# Side-chain edits in a minibinder for ribosomal protein eL18

The target is large ribosomal subunit protein eL18 from Nitrososphaerota.

Target sequence: MPRNRPSQLRLRLVRKIRPYAKESRFWRRITEELRRSIRSKREVNVYKISRLTKAGDVVFVPGKVLGTGFISHPVTVGAFSFSKQAYNKITRAGGEALLLEEFMQRYPKGSNVRIIG

Starting binder sequence: MSEEEREAAEKKTMRLAYLISMLIMLLTVEQMDEAARKMGNKKFQKKLAKLKQEHDKLSNALPKDSKETSRKKRKKLRKMYEGLEEEFEAMQ

Co-folded model of the target and the binder:
Amino acid sequence: MPRNRPSQLRLRLVRKIRPYAKESRFWRRITEELRRSIRSKREVNVYKISRLTKAGDVVFVPGKVLGTGFISHPVTVGAFSFSKQAYNKITRAGGEALLLEEFMQRYPKGSNVRIIG
Amino acid sequence: MSEEEREAAEKKTMRLAYLISMLIMLLTVEQMDEAARKMGNKKFQKKLAKLKQEHDKLSNALPKDSKETSRKKRKKLRKMYEGLEEEFEAMQ
């Protein structure tokens, strides 16, 4: 019988994250939201991003960004993943679609980053 | 900020990004495992169990491995995960 239950593996990894995340209230919040977004299959379409943002905004989606709808102004969007359609629409509007590692390199503290989910 | 402080902050940021990426992988695998159980697909469940085992080994072994060895192991794990994720999507 397996000795490690899924929640125990998860808990050990969360404990390793905590010391690094506590230096940033933003990334601590993203870590806490992560379990919710994956369990609920959080998906955000580009039309929601378009409606909630203005040109030049920087946002993070703790989930997957999908390509339904239109976006016609530049937004820097970080997310756990993007569909090909979402990536194309965001970049064609003059924005950027960044996965977690690249987004964290640019915005290590998450200052002035709004969460859309 | 001094150069030493900048380098230390970058290392902490990269470490955090890695750990969050590992957590995302684990949580997604747990969801795929739950769905596979509901489908009764035991063959796929065994593949996910192997991935979870490798994930656990890498998560526990990082302080002992060299930087190059750890990087190779992370790439191998990522490739295995991506293959299983694609297989799962094809089932639905």

All structures and binding effects described here are computed rather than measured.

## Mutant 1: Lys12Arg/Thr28Tyr

For this binder, Lys12Arg/Thr28Tyr is predicted to help binding. Arg12 keeps lysine's contact with target Tyr20 and its salt bridge to target Glu23. Whereas Thr28 only grazes target Ile38, the larger Tyr28 rests against both that residue and target Phe80. This added packing plausibly explains the gain, although neither edit is tested alone. The mutant becomes the incumbent, the design on which further edits are made.

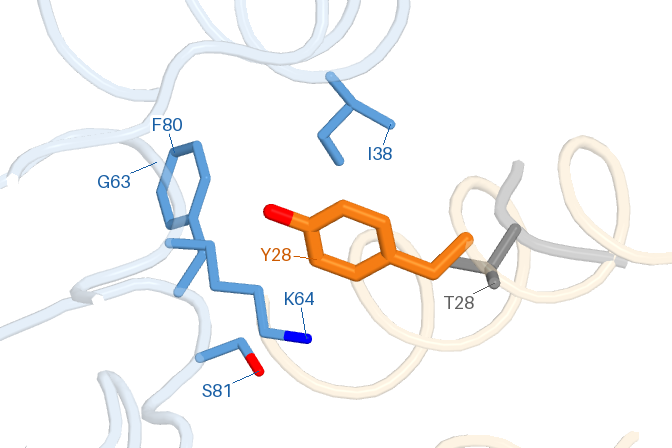
Thr28Tyr, with the old side chain gray, the new one orange, and target residues including Ile38 and Phe80 blue. Dashes in these pictures mark polar contacts in a single prediction; the discussion ignores those that don't recur across predictions.

## Mutant 2: Ile20Val/Asn60Val

Predicted affinity after Ile20Val/Asn60Val is reduced. Val20, one carbon smaller than isoleucine, still meets target Ile17 and Leu100 and adds target Thr31. Val60 gives up asparagine's faint contacts with target Arg12 and Lys16. Either looser hydrophobic packing or the loss of a polar group could be responsible. The incumbent stands.

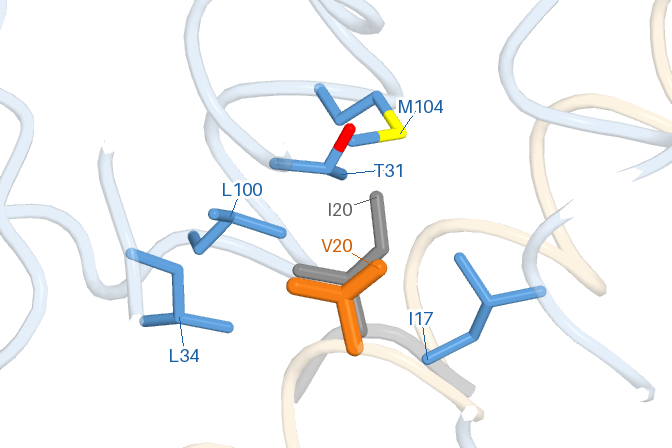
Ile20Val near target Ile17, Thr31 and Leu100.

## Mutant 3: Leu19Ala/Glu89Ser

According to the prediction, the Leu19Ala/Glu89Ser mutant binds far worse than the incumbent. Leu19 spans target Lys16, Ile17 and Tyr20, of which alanine reaches only Lys16. Ser89 loses glutamate's salt bridge to target Lys64, and the whole binder shifts. Leu19 may be an anchor, but the lost charge pair could also matter. Both edits are dropped.

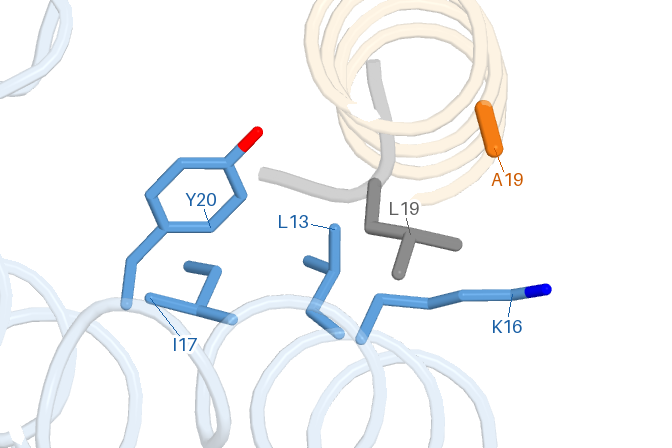
Leu19Ala beside target Leu13, Lys16, Ile17 and Tyr20.

## Mutant 4: Ile24Ala

Were the binder to take on Ile24Ala, the expected result would be improved binding. Alanine retains isoleucine's contacts with target Leu34 and Phe80 but releases target Leu100. Nearby contacts rearrange, with binder Met25 now reaching target Phe80. The branched isoleucine may crowd this spot, whereas alanine is compact and favors a helix. This mutant becomes the incumbent.

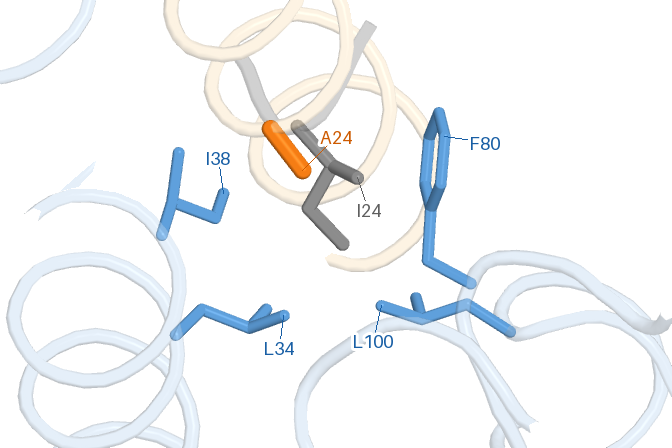
Ile24Ala facing target Leu34, Phe80 and Leu100.

## Mutant 5: Asn60Glu/Glu85Ile

When Asn60Glu/Glu85Ile is modeled, the complex is destabilized. Glu60 turns a marginal contact with target Arg12 into a salt bridge, while Ile85 loses the bridge to target Lys64 and finds no lasting partner. The new charge pair apparently fails to repay the combined costs of the edits, and neither is kept.

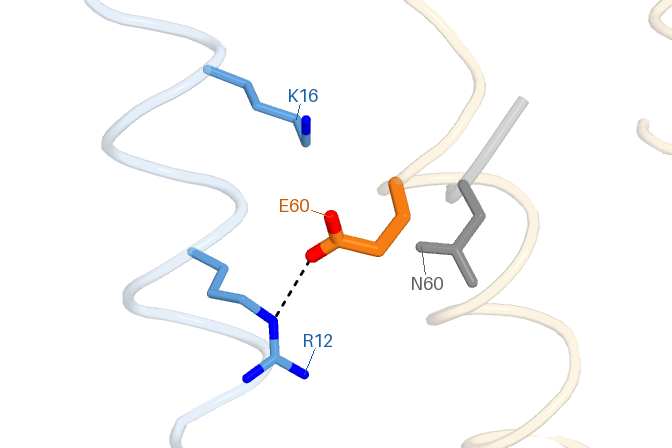
Asn60Glu near target Arg12 and Lys16.

## Mutant 6: Arg15Tyr/Arg78Tyr

Our model suggests that Arg15Tyr/Arg78Tyr has little effect on recognition. Tyr15 lies against target Tyr20, as arginine does. Tyr78 loses arginine's packing with target Phe80 and Leu99 and its hydrogen bond to the former's backbone. Those contacts seem either dispensable or offset elsewhere. The incumbent is retained.

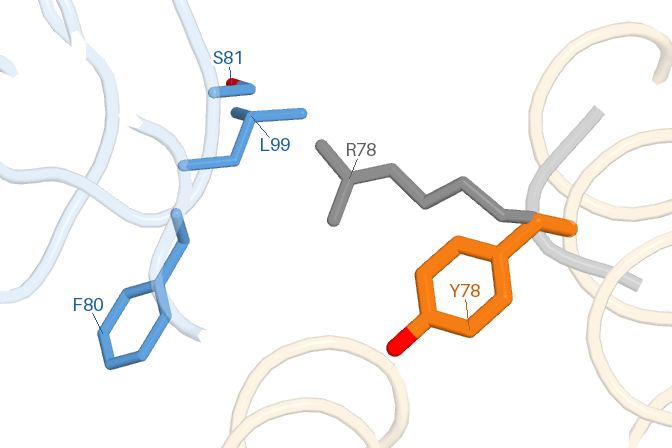
Arg78Tyr near target Phe80, Ser81 and Leu99.

## Mutant 7: Thr13Tyr/Tyr28Gln

Thr13Tyr/Tyr28Gln is predicted to hinder binding. Tyr13 meets the same target residues as threonine, Met104 and Pro108. Tyr28 lies against target Ile38, Lys64 and Phe80, but glutamine merely brushes the first. Lost nonpolar packing at position 28 is the likelier cause, though bulk at position 13 may contribute. The pair is discarded.

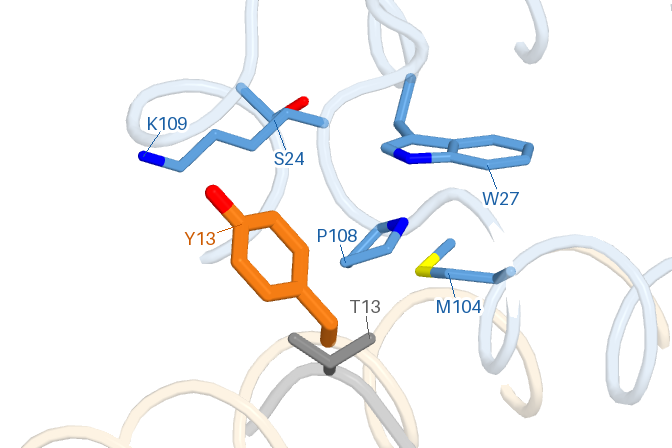
Thr13Tyr near target Trp27, Met104 and Pro108.

## Mutant 8: Tyr18Phe/Asp56Asn

Computed affinity after Tyr18Phe/Asp56Asn is essentially unchanged. Either ring at position 18 only skims target Glu101. Asn56 stays against target Leu9 and replaces the salt bridge to target Arg12 with a hydrogen bond, suggesting that a neutral polar group suffices here. Neither edit is adopted.

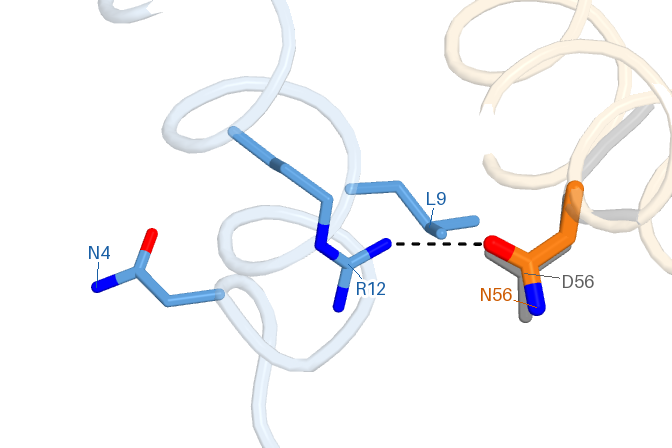
Asp56Asn beside target Leu9 and Arg12.

## Mutant 9: Thr13Ile/Asp56Glu

The Thr13Ile/Asp56Glu mutant is predicted to bind about as well as the incumbent. Ile13, branched like threonine, keeps target Met104 and Pro108 as neighbors. Glu56 preserves both the contact with target Leu9 and the bridge to target Arg12. Similar chemistry appears to do the same job, and the incumbent stays.

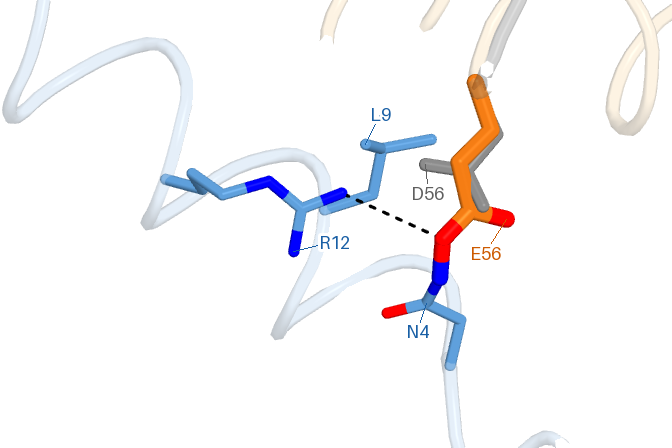
Asp56Glu beside target Leu9 and Arg12.

## Mutant 10: Arg15Lys/Leu23Ala

Adopting Arg15Lys/Leu23Ala would bring a large predicted loss of binding. Lys15 remains against target Tyr20 and adds a hydrogen bond to it. Leu23 reaches target Leu13, Val14, Ile17 and Arg35, whereas alanine meets only target Leu13 and Leu34. An underfilled hydrophobic groove between target helices is the probable cause. Both edits are set aside.

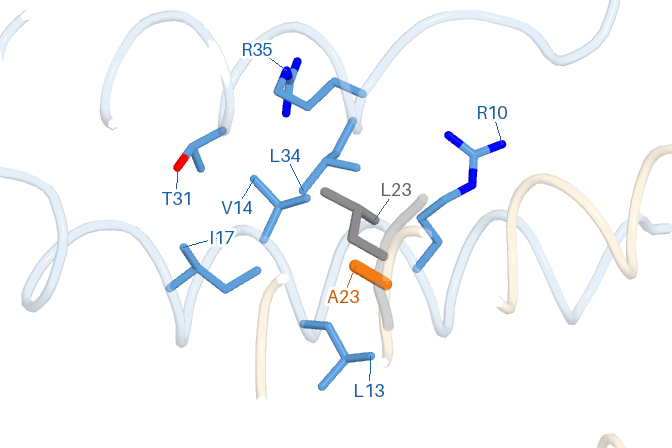
Leu23Ala among target Leu13, Val14, Ile17, Leu34 and Arg35.

## Mutant 11: Met25Gln

Modeling Met25Gln leaves the stability of the complex about the same. Glutamine, similar in length to methionine, maintains the contact with target Phe80, so this position does not appear to require a hydrophobic tip. The edit is not carried forward.

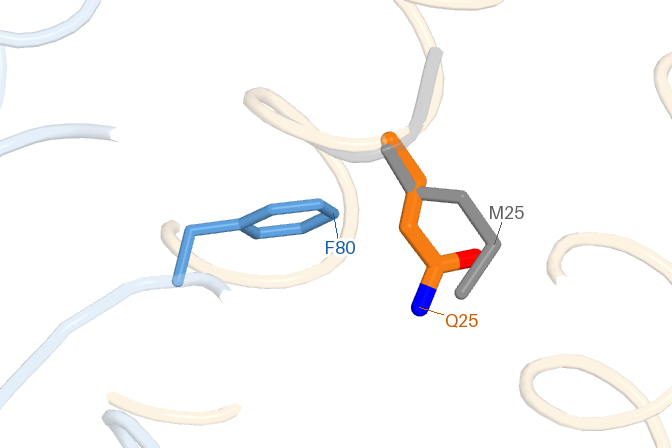
Met25Gln next to target Phe80.

## Mutant 12: Met14Gln

The model suggests that Met14Gln scarcely affects recognition. Both side chains rest on target Gln105, a polar neighbor that presumably accepts an amide as readily as a thioether. The incumbent keeps its methionine.

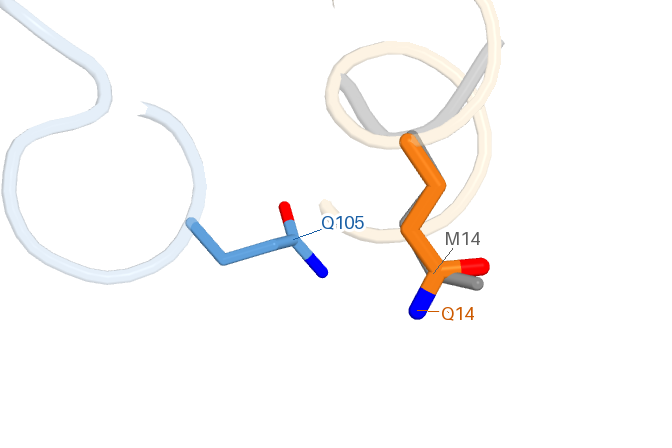
Met14Gln next to target Gln105.

## Mutant 13: Tyr18Thr/Leu26Ala

For this binder, Tyr18Thr/Leu26Ala is computed to be binding-neutral. Thr18 hydrogen-bonds to target Glu101, which tyrosine hardly reaches. Ala26 keeps target Leu9 but loses target Arg10, while binder Asn60 and Leu62 gain backbone hydrogen bonds with target Lys16. Either Leu26 contributes little or the new bonds compensate. The incumbent is unchanged.

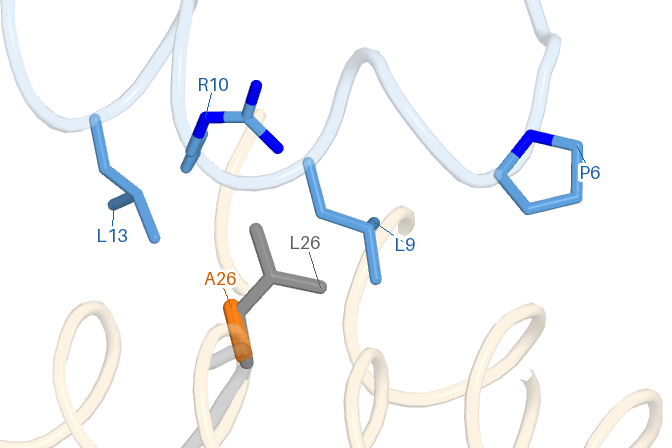
Leu26Ala near target Leu9, Arg10 and Leu13.

## Mutant 14: Arg15Ile/Tyr28Ile

After Arg15Ile/Tyr28Ile, predicted affinity is much the same. Ile15 takes over arginine's contact with target Tyr20. Ile28 lets go of target Ile38 and Lys64 but, unlike glutamine, holds target Phe80. A hydrophobic contact there may matter more than aromaticity, although the two edits could be offsetting each other. The pair is not kept.

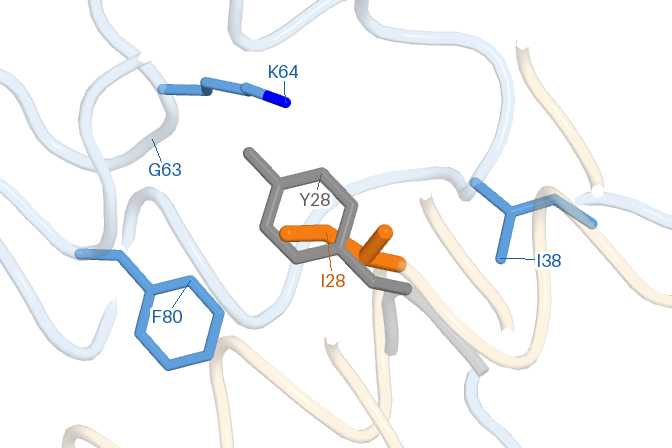
Tyr28Ile near target Ile38, Lys64 and Phe80.

## Mutant 15: Leu23Phe

According to the prediction, the Leu23Phe mutant binds much like the incumbent. The ring keeps leucine's partners, target Leu13, Val14, Ile17 and Arg35, and adds target Arg10 and Thr31. Once this groove is adequately filled, extra contacts apparently bring no benefit. Leu23 stays.

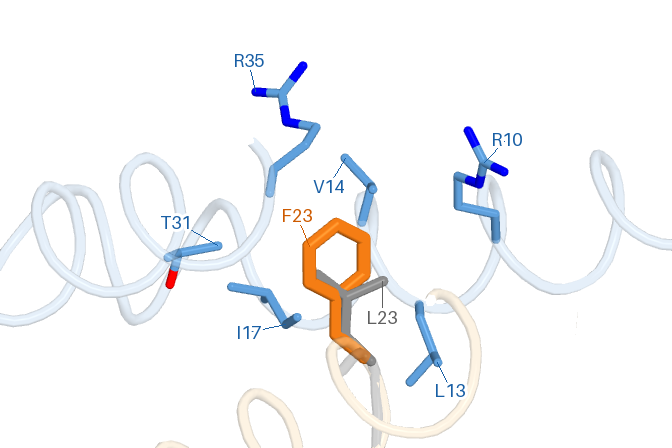
Leu23Phe among target Arg10, Leu13, Val14, Ile17, Thr31 and Arg35.

## Mutant 16: Arg15Met/Ile20Leu

Were the binder to take on Arg15Met/Ile20Leu, little change in binding would be expected. Met15 preserves the contact with target Tyr20. Leu20 stays against target Trp27 and trades target Leu100 for target Ile17 and Thr31. Unlike valine, leucine conserves isoleucine's volume, which may explain the tolerance. The incumbent remains.

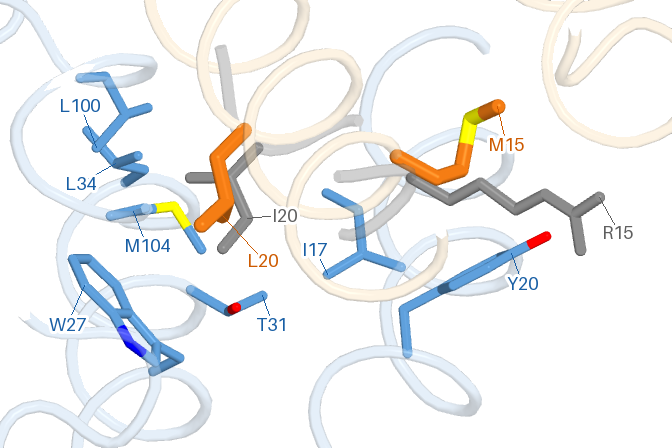
Ile20Leu and Arg15Met with target Ile17, Tyr20, Trp27, Thr31 and Leu100.

## Mutant 17: Arg15Ile/Arg74Glu

When Arg15Ile/Arg74Glu is modeled, the complex is stabilized. Ile15 replaces arginine against target Tyr20, and Glu74 loses a glancing contact with target Glu101. Elsewhere, binder Glu10 and Thr13 engage target Gln105, while binder Arg12 loses its bridge to target Glu23.

These contacts do not clearly explain the gain. Isoleucine may suit the target's aromatic ring, but Arg15Ile gives no net benefit in mutant 14, so neither edit earns sole credit. Both enter the incumbent.

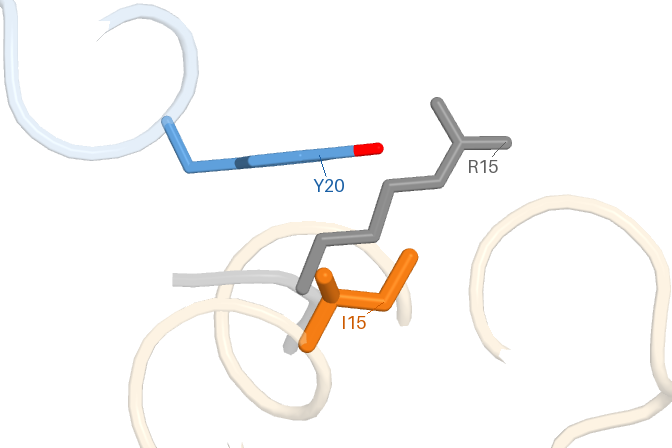
Arg15Ile beside target Tyr20.

## Mutant 18: Arg37Lys

Our model suggests that Arg37Lys leaves recognition essentially unaffected. Neither side chain makes lasting contact with the target, and the positive charge is conserved, so the interface probably senses little difference. Arg37 is retained.

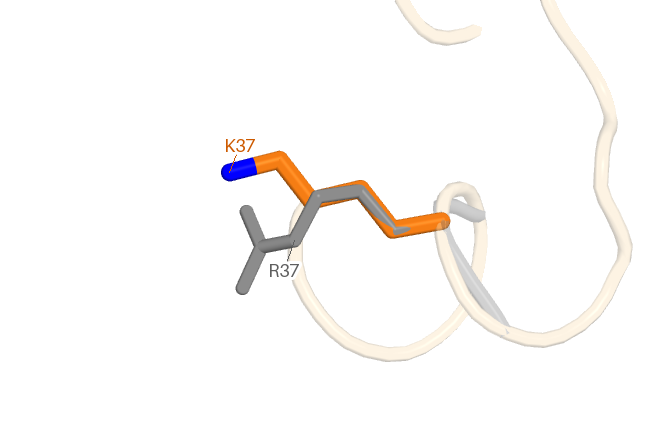
Arg37Lys, with no target residue near enough to be shown.

## Mutant 19: Ile20Asn/Ala24Trp

Ile20Asn/Ala24Trp is predicted to hinder binding severely. In the incumbent, Ile20 nestles among target Ile17, Trp27, Phe80 and Leu100, and Ala24 sits against target Leu34 and Phe80. The mutant cannot be placed reliably on the target, so its contacts are unknown. Burying a polar amide, forcing tryptophan into a small space, or both could be responsible. The incumbent stands.

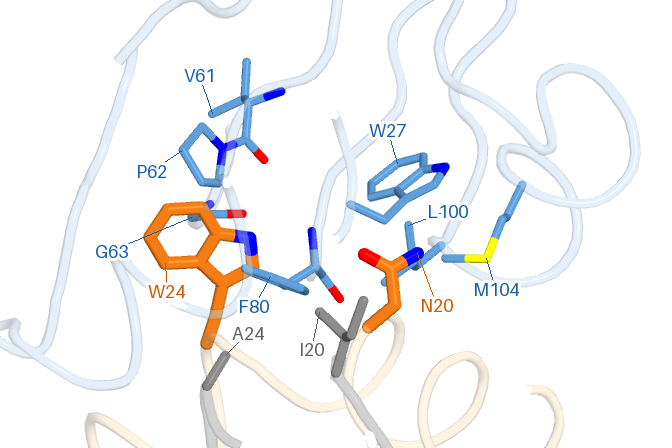
Ile20Asn/Ala24Trp superimposed on the incumbent's pose, near target Trp27, Phe80 and Leu100.

## The final design

The best design carries Lys12Arg/Arg15Ile/Ile24Ala/Thr28Tyr/Arg74Glu. Its interface is modeled with confidence, and it is predicted to bind far better than the starting binder.

Final binder sequence: MSEEEREAAEKRTMILAYLISMLAMLLYVEQMDEAARKMGNKKFQKKLAKLKQEHDKLSNALPKDSKETSRKKEKKLRKMYEGLEEEFEAMQ

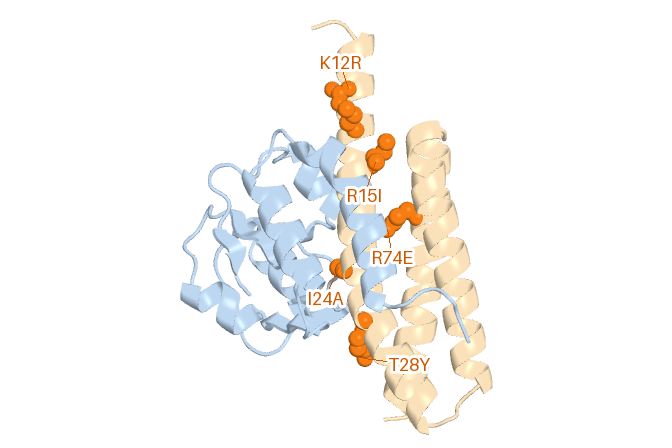
The final complex, with the target pale blue, the binder pale orange, and side chains that differ from the start as orange spheres.

## What eL18 wants from a binder

The predictions favor a hydrophobic face on the binder's first helix, centered on positions 19, 20 and 23. Leu19 covers target Leu13, Lys16, Ile17 and Tyr20. Position 20 suits isoleucine or leucine near target Trp27, and position 23 suits leucine or phenylalanine against target Leu13, Val14 and Ile17. Alongside them, position 24 favors a small alanine facing target Leu34 and Phe80.

Paired edits suggest that position 28 prefers a substantial nonpolar surface, such as tyrosine or isoleucine. Its partners are less certain, since the final model places Tyr28 against target Ser40 and Lys41. Binder positions 14, 15, 18, 25, 26 and 56 appear more permissive.

The predictions disfavor designs that shrink binder residues 19, 20 or 23, put an amide at 20 or 28, or add bulk at 24. Replacing the binder's polar Asn60, Glu85 or Glu89 also accompanies losses. Most of these warnings rest on paired edits, but together they favor filling the hydrophobic groove without crowding it, while preserving those flanking polar residues.